The target is a multi-ubiquitin domain-containing protein from a marine sediment metagenome.

Target sequence: MSNDWNIEGTDNGSVEVKVNGESIGTVPPTSTLREVVREYANQRGLRTFSVYLDGQRVDQSPASQAGTLAGRHTLEIVAKDVRGN

Starting minibinder sequence: SNEDSNYLVVQLISGEAGGIIKRVLPSAIKEFGIIIGPADDNPWTMTDIRVPKKNAKKLLKTLKKALKKTKDEDDKVVIEDFIEMLEKAIKKAQ

Predicted complex (target, then binder):
């Protein structure tokens, strides 16, 4: 049985992935933000969206997307439904 | 075959990707016939890049050379993502 408890130096939690408030799966904490966002945005056909980690909005800069999800609990992709332009 | 057989599609994640590619590789777009798809600026945007199959391996070499000269962290991330996704697209097309 893997530990559900945090251990110093170890992030033992899977990261929940939500799209527009709907939980659609989990990913390992070793995943990069870029990999996960690309996969799940494509799964839902999303082209333009916002990204939140543990409720905080993530900037779209390329450098911010390269890190892993270690130490995070929830990744949410929110589709910007603005216009049919 | 059909028109799709002449292009590889590479998808990068960032609205900034197109602008970075244009700045880091200013001659490559015309030289290799790359088509950078539309992107919104803020928030995050998926950017599609079409690459003629005949030029894909030359472009890959050019990207790897550009990466070695690149110091900006955002530029590096975009070039690395482009290299990775282009390698995958080339392999899938074989």
């Amino acid at each position: 049985m893997s530990n559900d408890w945090n251990i110093e130096g170890t992030d033992n939690g899977s990261v929940e992935v939500k799209v527009n408030g709907e939980s659609i799966g989990t990913v390992p904490p070793t995943s990069t933000l870029r990999e996960v966002v690309r996969e799940y945005a494509n799964q839902r056909g999303l082209r333009t969206f916002s990204v939140y980690l543990d409720g905080q909005r993530v900037d779209q800069s390329p450098a911010s997307q390269a890190g892993t999800l270690a130490g995070r609990h929830t990744l949410e992709i929110v589709a910007k439904d603005v216009r049919g332009n | 075959s059909n028109e799709d057989s002449n292009y590889l599609v590479v998808q990068l994640i960032s609205g900034e990707a197109g602008g970075i590619i244009k700045r880091v590789l200013p001659s490559a777009i015309k030289e290799f016939g790359i088509i950078i798809g539309p992107a919104d600026d803020n928030p995050w945007t998926m950017t599609d890049i079409r690459v003629p199959k005949k030029n894909a391996k030359k472009l890959l070499k050019t990207l790897k050379k550009a990466l070695k000269k690149t110091k900006d962290e955002d530029d590096k991330v975009v070039i690395e993502d482009f290299i990775e996704m282009l390698e995958k697209a080339i392999k899938k097309a074989q």

All structures and effects on binding described here are computed, and none has been tested by experiment.

The first variant combines p.Ile13Lys, p.Glu16Ser and p.Asp74Asn, and its predicted affinity is lower. The binder's Ile13 lies against target Arg34, Val37 and Arg38, whereas lysine keeps only Arg34 and brings positive charge to an already positive patch. Ser16 grazes target Pro62, and Asn74 adds a hydrogen bond to target Ser61. The binder shifts, and its Trp44 and Met46 lose their backbone bonds to target Phe49 and Arg47. The starting design remains the parent sequence.

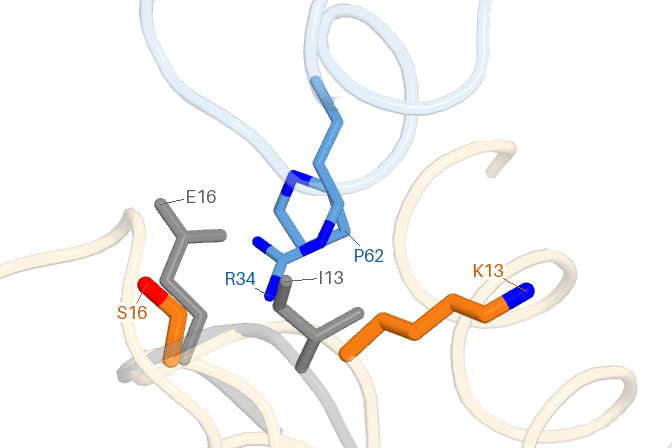
Mutations p.Ile13Lys and p.Glu16Ser near target Arg34 and Pro62, with the old binder laid onto the new pose, old side chains gray, new ones orange and target residues blue. Throughout, dashed lines are the polar contacts of just the one model drawn; the discussion ignores those that don't recur across predictions.

Together, p.Ile13Arg, p.Glu16Ile and p.Asp48Tyr are predicted to diminish binding greatly. No reliable placement of the binder emerges, so only the old contacts offer clues. Arginine at position 13 would face the target's own arginines, and tyrosine cannot reproduce the salt bridge from binder Asp48 to target Arg47. Neither explanation is tested separately here.

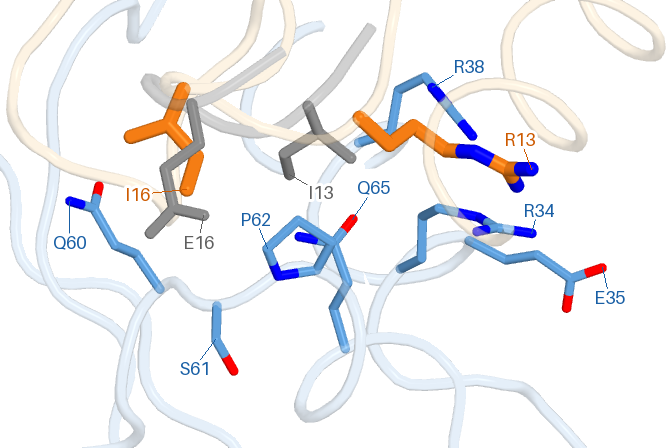
Mutations p.Ile13Arg and p.Glu16Ile laid onto the parent's pose, near target Arg34, Arg38, Gln60 and Pro62.

The combination of p.Asp40His, p.Trp44Val and p.Asp81Trp is strongly disfavored by the calculation, which cannot settle on a bound arrangement. In the parent, binder Trp44 reaches from a loop into a largely hydrophobic pocket that includes target Leu33, Val37, Phe49, Val51 and Val58. Valine is probably too small to fill it. The variant also gives up binder Asp81, which pairs with target Arg34 and Arg38, and Asp40, which hydrogen-bonds to target Thr48.

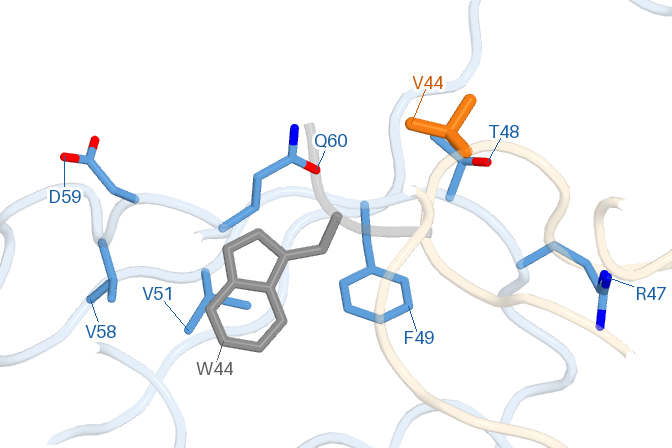
Mutation p.Trp44Val laid onto the parent's pose, near target Phe49, Val51 and Val58.

With p.Gln11Glu, p.Trp44Phe and p.Val77Tyr, predicted affinity is much lower, and the binder's position is too uncertain to interpret. Phenylalanine is aromatic, but it lacks the ring NH with which Trp44 can bond to the backbone of target Val58. Tyrosine may crowd target Pro62, where Val77 rests, and glutamate alters the binder's hydrogen-bonding partner for target Asn42.

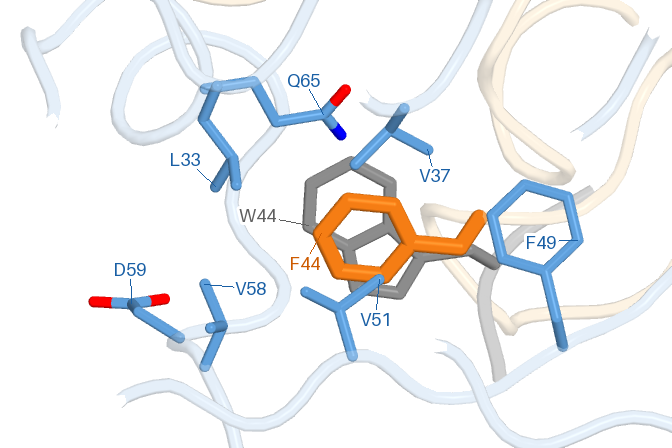
Mutation p.Trp44Phe among target Leu33, Val37, Phe49, Val51 and Val58.

A variant carrying p.Glu73Lys, p.Val77Ser and p.Met85Gln, all in the binder's fourth helix, is predicted to boost binding. Lys73 reaches target Ala63, where glutamate made no lasting contact. Ser77 stays against target Pro62 and adds hydrogen bonds to its backbone and to target Arg34, while Gln85 lies along target Arg38 as methionine did. Polar side chains plausibly suit this polar surface, though the gain belongs to the group. All three mutations enter the parent sequence.

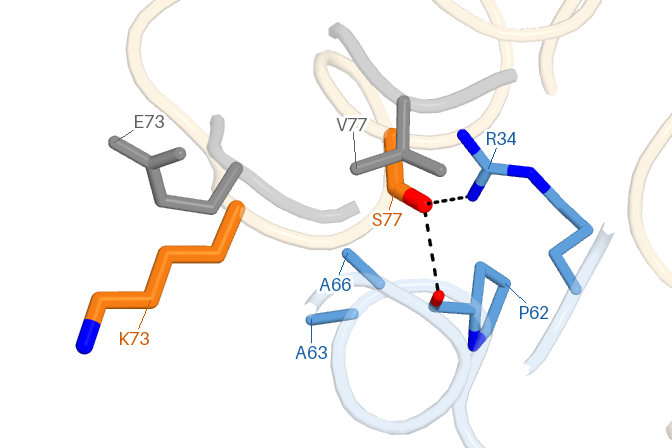
Mutations p.Val77Ser and p.Glu73Lys beside target Arg34, Pro62, Ala63 and Ala66.

On its own, p.Met46Gln is predicted to be highly deleterious. The binder's Met46 nestles against target Arg38, Arg47 and Phe49 and pairs its backbone with that of Arg47. Glutamine only brushes target Arg38 and Asn42, and contacts from binder Gln11 and Ile13 are lost too. Since the two side chains are similar in length, methionine's nonpolar character is probably what matters.

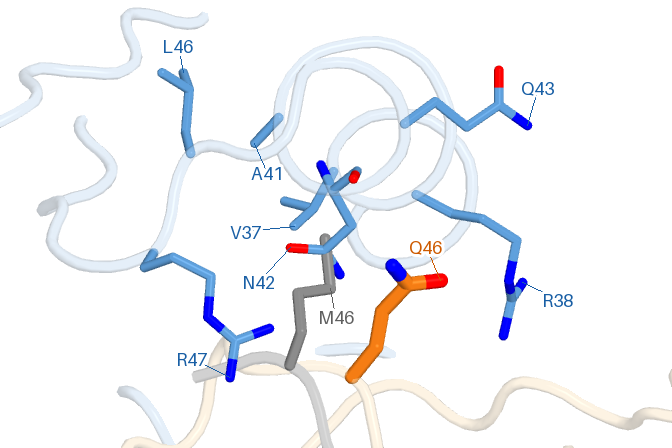
Mutation p.Met46Gln near target Val37, Arg38, Ala41, Asn42 and Arg47.

The mutation p.Asp41Pro is predicted to be neutral. In the current parent, this binder loop residue has no persistent contact with the target, and neither does its replacement. The loop seems to accept proline's restricted backbone without profiting from it, and Asp41 stays.

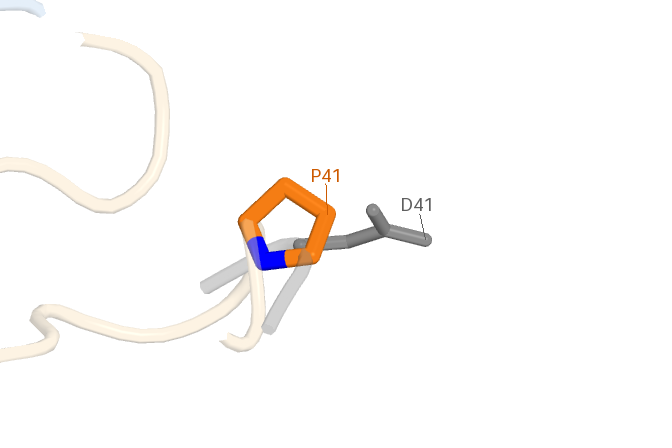
Mutation p.Asp41Pro, with no target residue close enough to be drawn.

Two residues along, p.Pro43Glu is favored by the calculation. Proline touches target Gln60 and bonds through its backbone to target Gln65; glutamate instead lies against target Thr48 and Lys80, forming a salt bridge with the lysine. Binder Met46 also gains contact with target Ala41 and Asn42. The new charge pair and the resettled loop apparently outweigh the losses, which include the salt bridge from binder Asp48 to target Arg47. Glu43 joins the parent sequence.

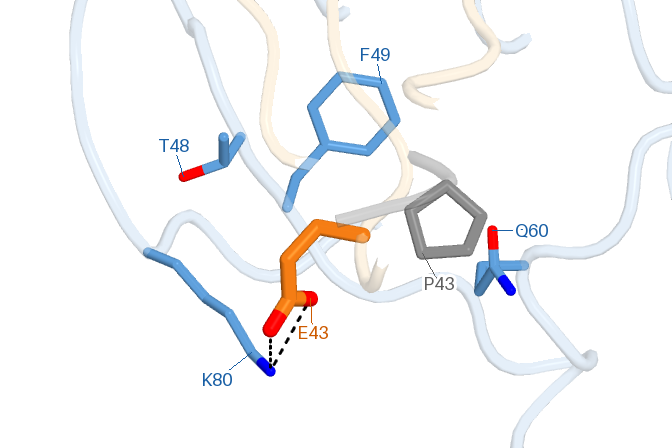
Mutation p.Pro43Glu with target Thr48, Phe49, Gln60 and Lys80.

Introducing p.Glu16Gln, p.Trp44Pro and p.Gln85Glu is predicted to diminish binding sharply. Pro44 leaves the pocket empty and only skims target Arg47 and Thr48. Proline also has no backbone NH to donate, and the pairing with target Phe49 disappears. Gln16 drops the hydrogen bond to target Gln60, and binder Glu43 trades target Lys80 for Arg57. A new salt bridge from Glu85 to target Arg38 does not make up the difference.

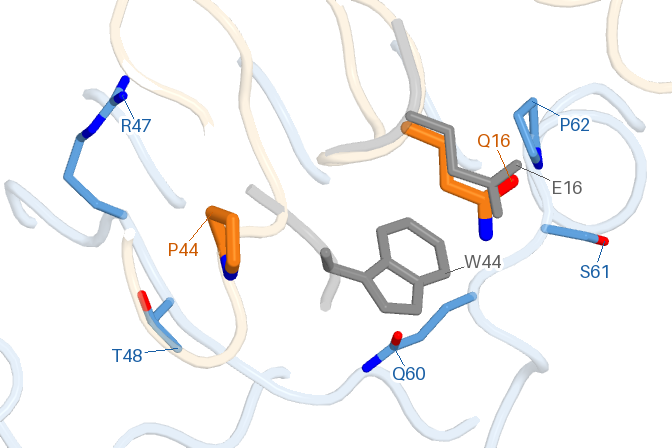
Mutations p.Trp44Pro and p.Glu16Gln near target Arg47, Thr48, Gln60 and Pro62, with the old binder laid onto the new pose.

Tested alone, p.Gln11Glu leaves predicted affinity about the same and is not retained. Either residue on this binder strand hydrogen-bonds to target Asn42 and makes a backbone bond with target Arg38. This suggests that the earlier variant containing Glu11 suffered from its changes at positions 44 or 77, although the parent has since changed.

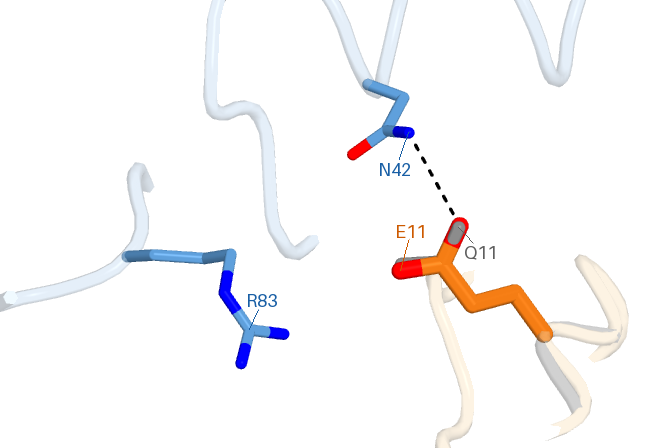
Mutation p.Gln11Glu near target Asn42 and Arg83.

The set p.Phe32Tyr, p.Ser77Val and p.Asp81Glu is predicted to be neutral. Binder position 32 stays clear of the target. Val77 gives up serine's hydrogen bonds, and Glu81 keeps the salt bridge to target Arg38 but not to Arg34. New contacts from binder Ile13 and Ser14 may compensate. The parent is unchanged, and the result cautions against crediting Ser77 alone for the earlier gain.

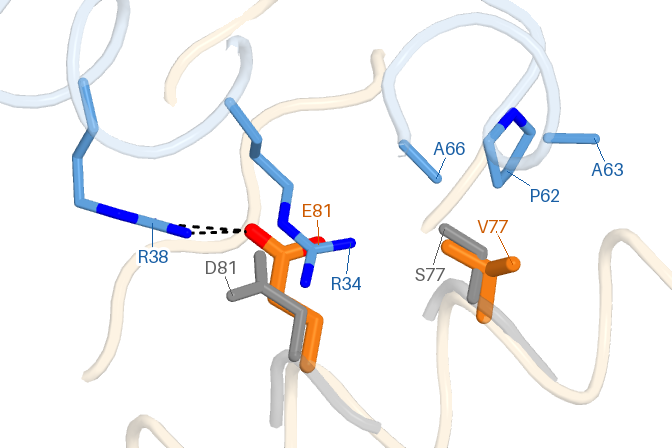
Mutations p.Ser77Val and p.Asp81Glu beside target Arg34, Arg38 and Pro62.

Reversing a charge with p.Glu16Lys has no clear effect on predicted affinity. Lysine loses glutamate's hydrogen bond to target Gln60 but still rests against Gln60 and Pro62, and binder Ser14 picks up contacts with both. These target residues are uncharged, which may explain the tolerance. The parent keeps Glu16.

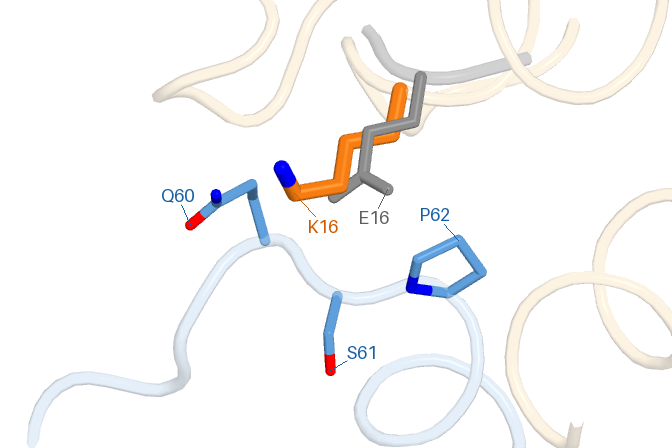
Mutation p.Glu16Lys next to target Gln60, Ser61 and Pro62.

Combining p.Glu16Gln, p.Trp44Gly and p.Lys73Ala is predicted to be deleterious. Gly44 preserves the backbone pairing with target Phe49 but has no side chain for the pocket. Gln16 loses its bond to target Gln60, and Ala73 scarcely reaches target Ala63. The surviving backbone link may be why the penalty is milder than in the Pro44 variant, though the accompanying mutations differ.

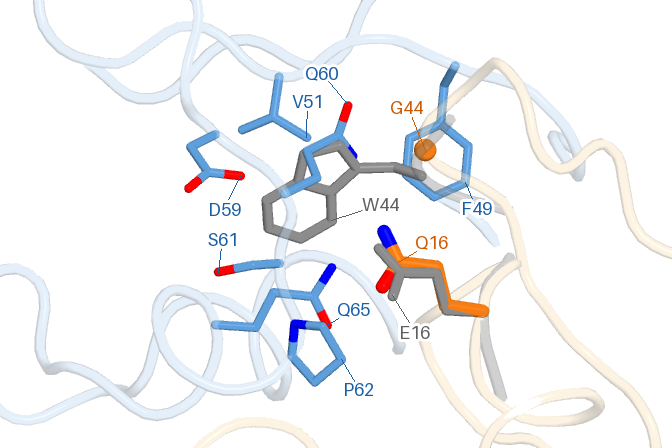
Mutations p.Trp44Gly and p.Glu16Gln near target Phe49, Val51, Gln60 and Pro62.

The calculation is indifferent to p.Glu84Asp, so the parent stands. This residue on the binder's fourth helix sits near target Glu35, another negative charge. Aspartate is shorter but remains close to it, so any repulsion presumably persists.

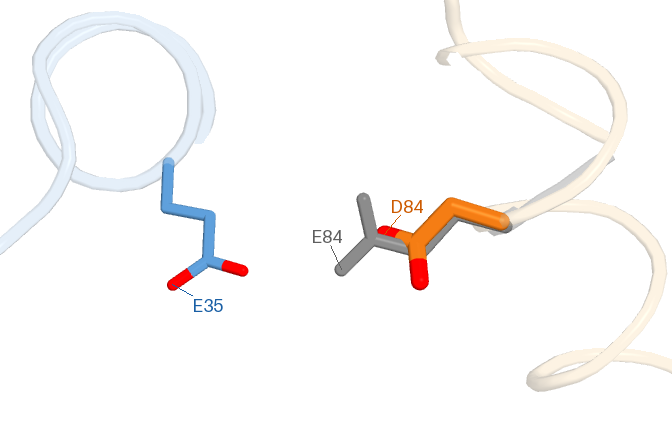
Mutation p.Glu84Asp near target Glu35.

Predicted affinity is lower with p.Trp44Ile alone. Isoleucine keeps the backbone pairing with target Phe49 and still touches Phe49, Val51, Gln60 and Gln65 of the target. It no longer reaches target Leu33, Val37 or Val58, and the hydrogen bond to the Val58 backbone is gone. Hydrophobicity alone seems insufficient: tryptophan's size, shape and ring NH probably all contribute.

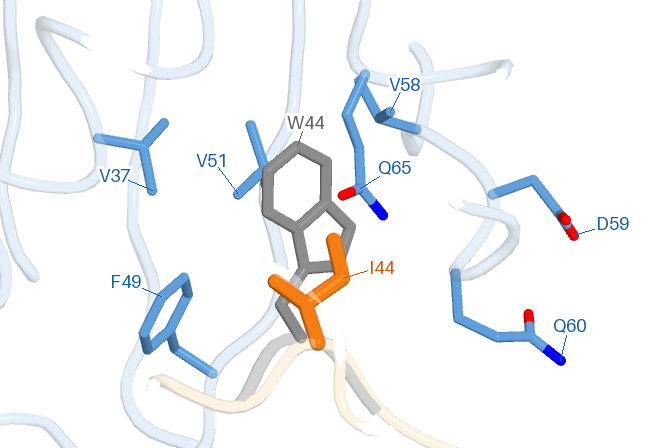
Mutation p.Trp44Ile among target Val37, Phe49, Val51, Val58 and Gln65.

The single mutation p.Ile13Trp is strongly disfavored by the calculation. Tryptophan touches target Val37, Arg38, Phe49 and Gln65, but loses isoleucine's contact with target Arg34 and its backbone bond to Gln65. Binder Trp44 also slips away from target Val58, and binder Met46 from target Ala41. The bulky ring likely disturbs the neighboring loop, so a larger nonpolar surface need not be a better one.

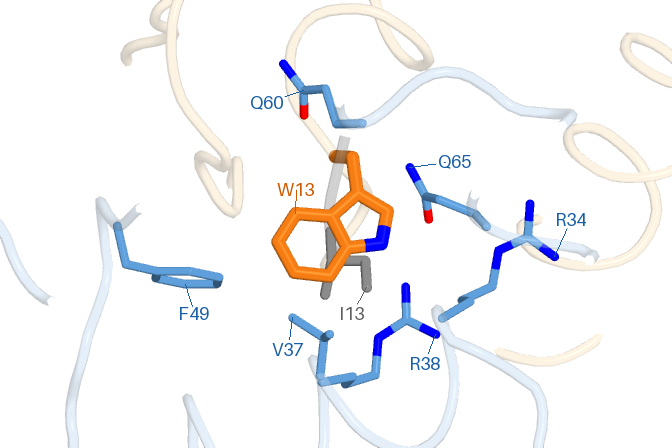
Mutation p.Ile13Trp among target Arg34, Val37, Arg38, Phe49 and Gln65.

A large drop in predicted affinity follows p.Asp74Val. Both residues contact target Pro62, but only aspartate hydrogen-bonds to the backbone of target Ala63, and binder Ser77 loses its bond to the Pro62 backbone as well. Aspartate may cap an exposed NH at the start of this target helix, which valine's side chain cannot do. Asparagine kept the Ala63 bond in the first variant, consistent with that reading.

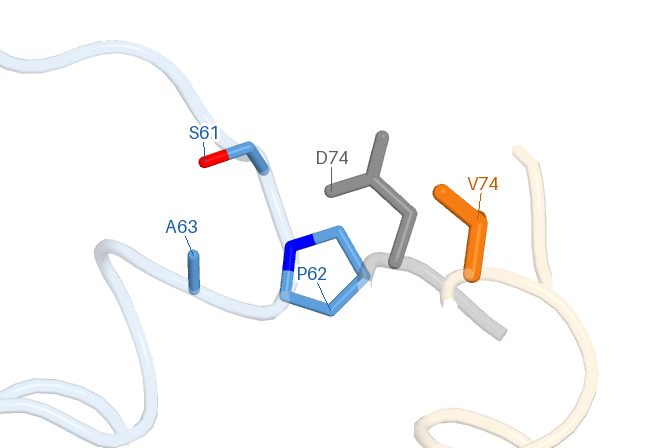
Mutation p.Asp74Val beside target Ser61, Pro62 and Ala63.

The variant with p.Glu43Arg, p.Lys73Gly and p.Gln85Glu is predicted to diminish binding. Arg43 still touches target Thr48 but cannot form a salt bridge with the likewise positive target Lys80. Gly73 loses target Ala63 and may loosen the binder's helix. Glu85 pairs with target Arg38, yet this does not offset the other changes, and none is carried forward.

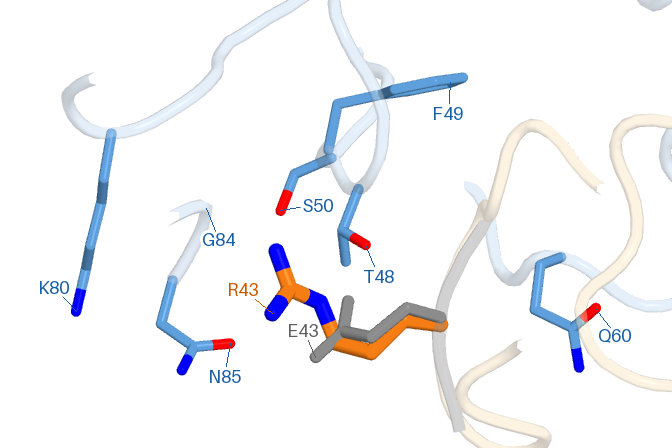
Mutation p.Glu43Arg near target Thr48, Phe49, Gln60 and Lys80.

The best design overall is therefore the parent sequence carrying p.Pro43Glu, p.Glu73Lys, p.Val77Ser and p.Met85Gln. Its predicted binding is far better than that of the starting design, and its interface is modeled with confidence.

Final sequence: SNEDSNYLVVQLISGEAGGIIKRVLPSAIKEFGIIIGPADDNEWTMTDIRVPKKNAKKLLKTLKKALKKTKDKDDKSVIEDFIEQLEKAIKKAQ

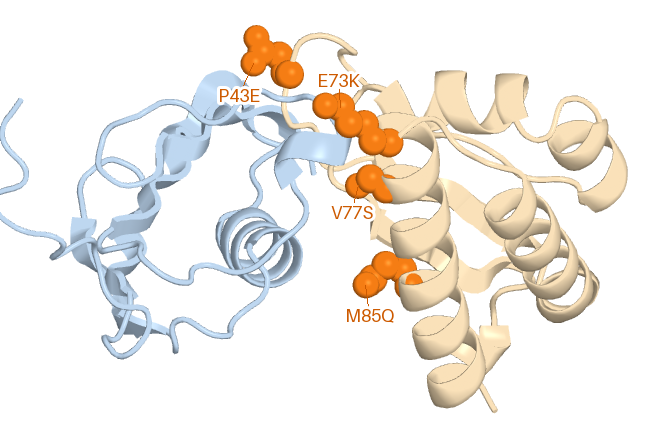
The final complex, with the target pale blue, the binder pale orange and side chains that differ from the start shown as orange spheres.

Against this target, the predictions favor a binder loop that places tryptophan at position 44 in the pocket around target Leu33, Val37, Phe49, Val51 and Val58, with flexible, nonpolar methionine at 46. The backbones of these two binder residues should pair with target Phe49 and Arg47. Beside them, the predictions favor a compact hydrophobic residue such as isoleucine at binder position 13, and glutamate at 43 to meet target Lys80.

On the binder's fourth helix, the calculations favor a hydrogen-bond acceptor such as Asp74 for the backbone of target Ala63. Lys73, Ser77 and Gln85 are favored as a group, and an acidic residue at 81 complements the target's arginines, although that position is never tested alone. Binder positions 11, 16, 41 and 84 tolerate the single substitutions tried.

The changes to avoid are a smaller residue at 44, a polar one at 46, a bulky ring at 13 and a nonpolar one at 74. Positive charge at 13 or 43 also looks unfavorable, though that evidence comes only from combined mutations. In these models, an added salt bridge does not rescue a variant that leaves the tryptophan pocket empty.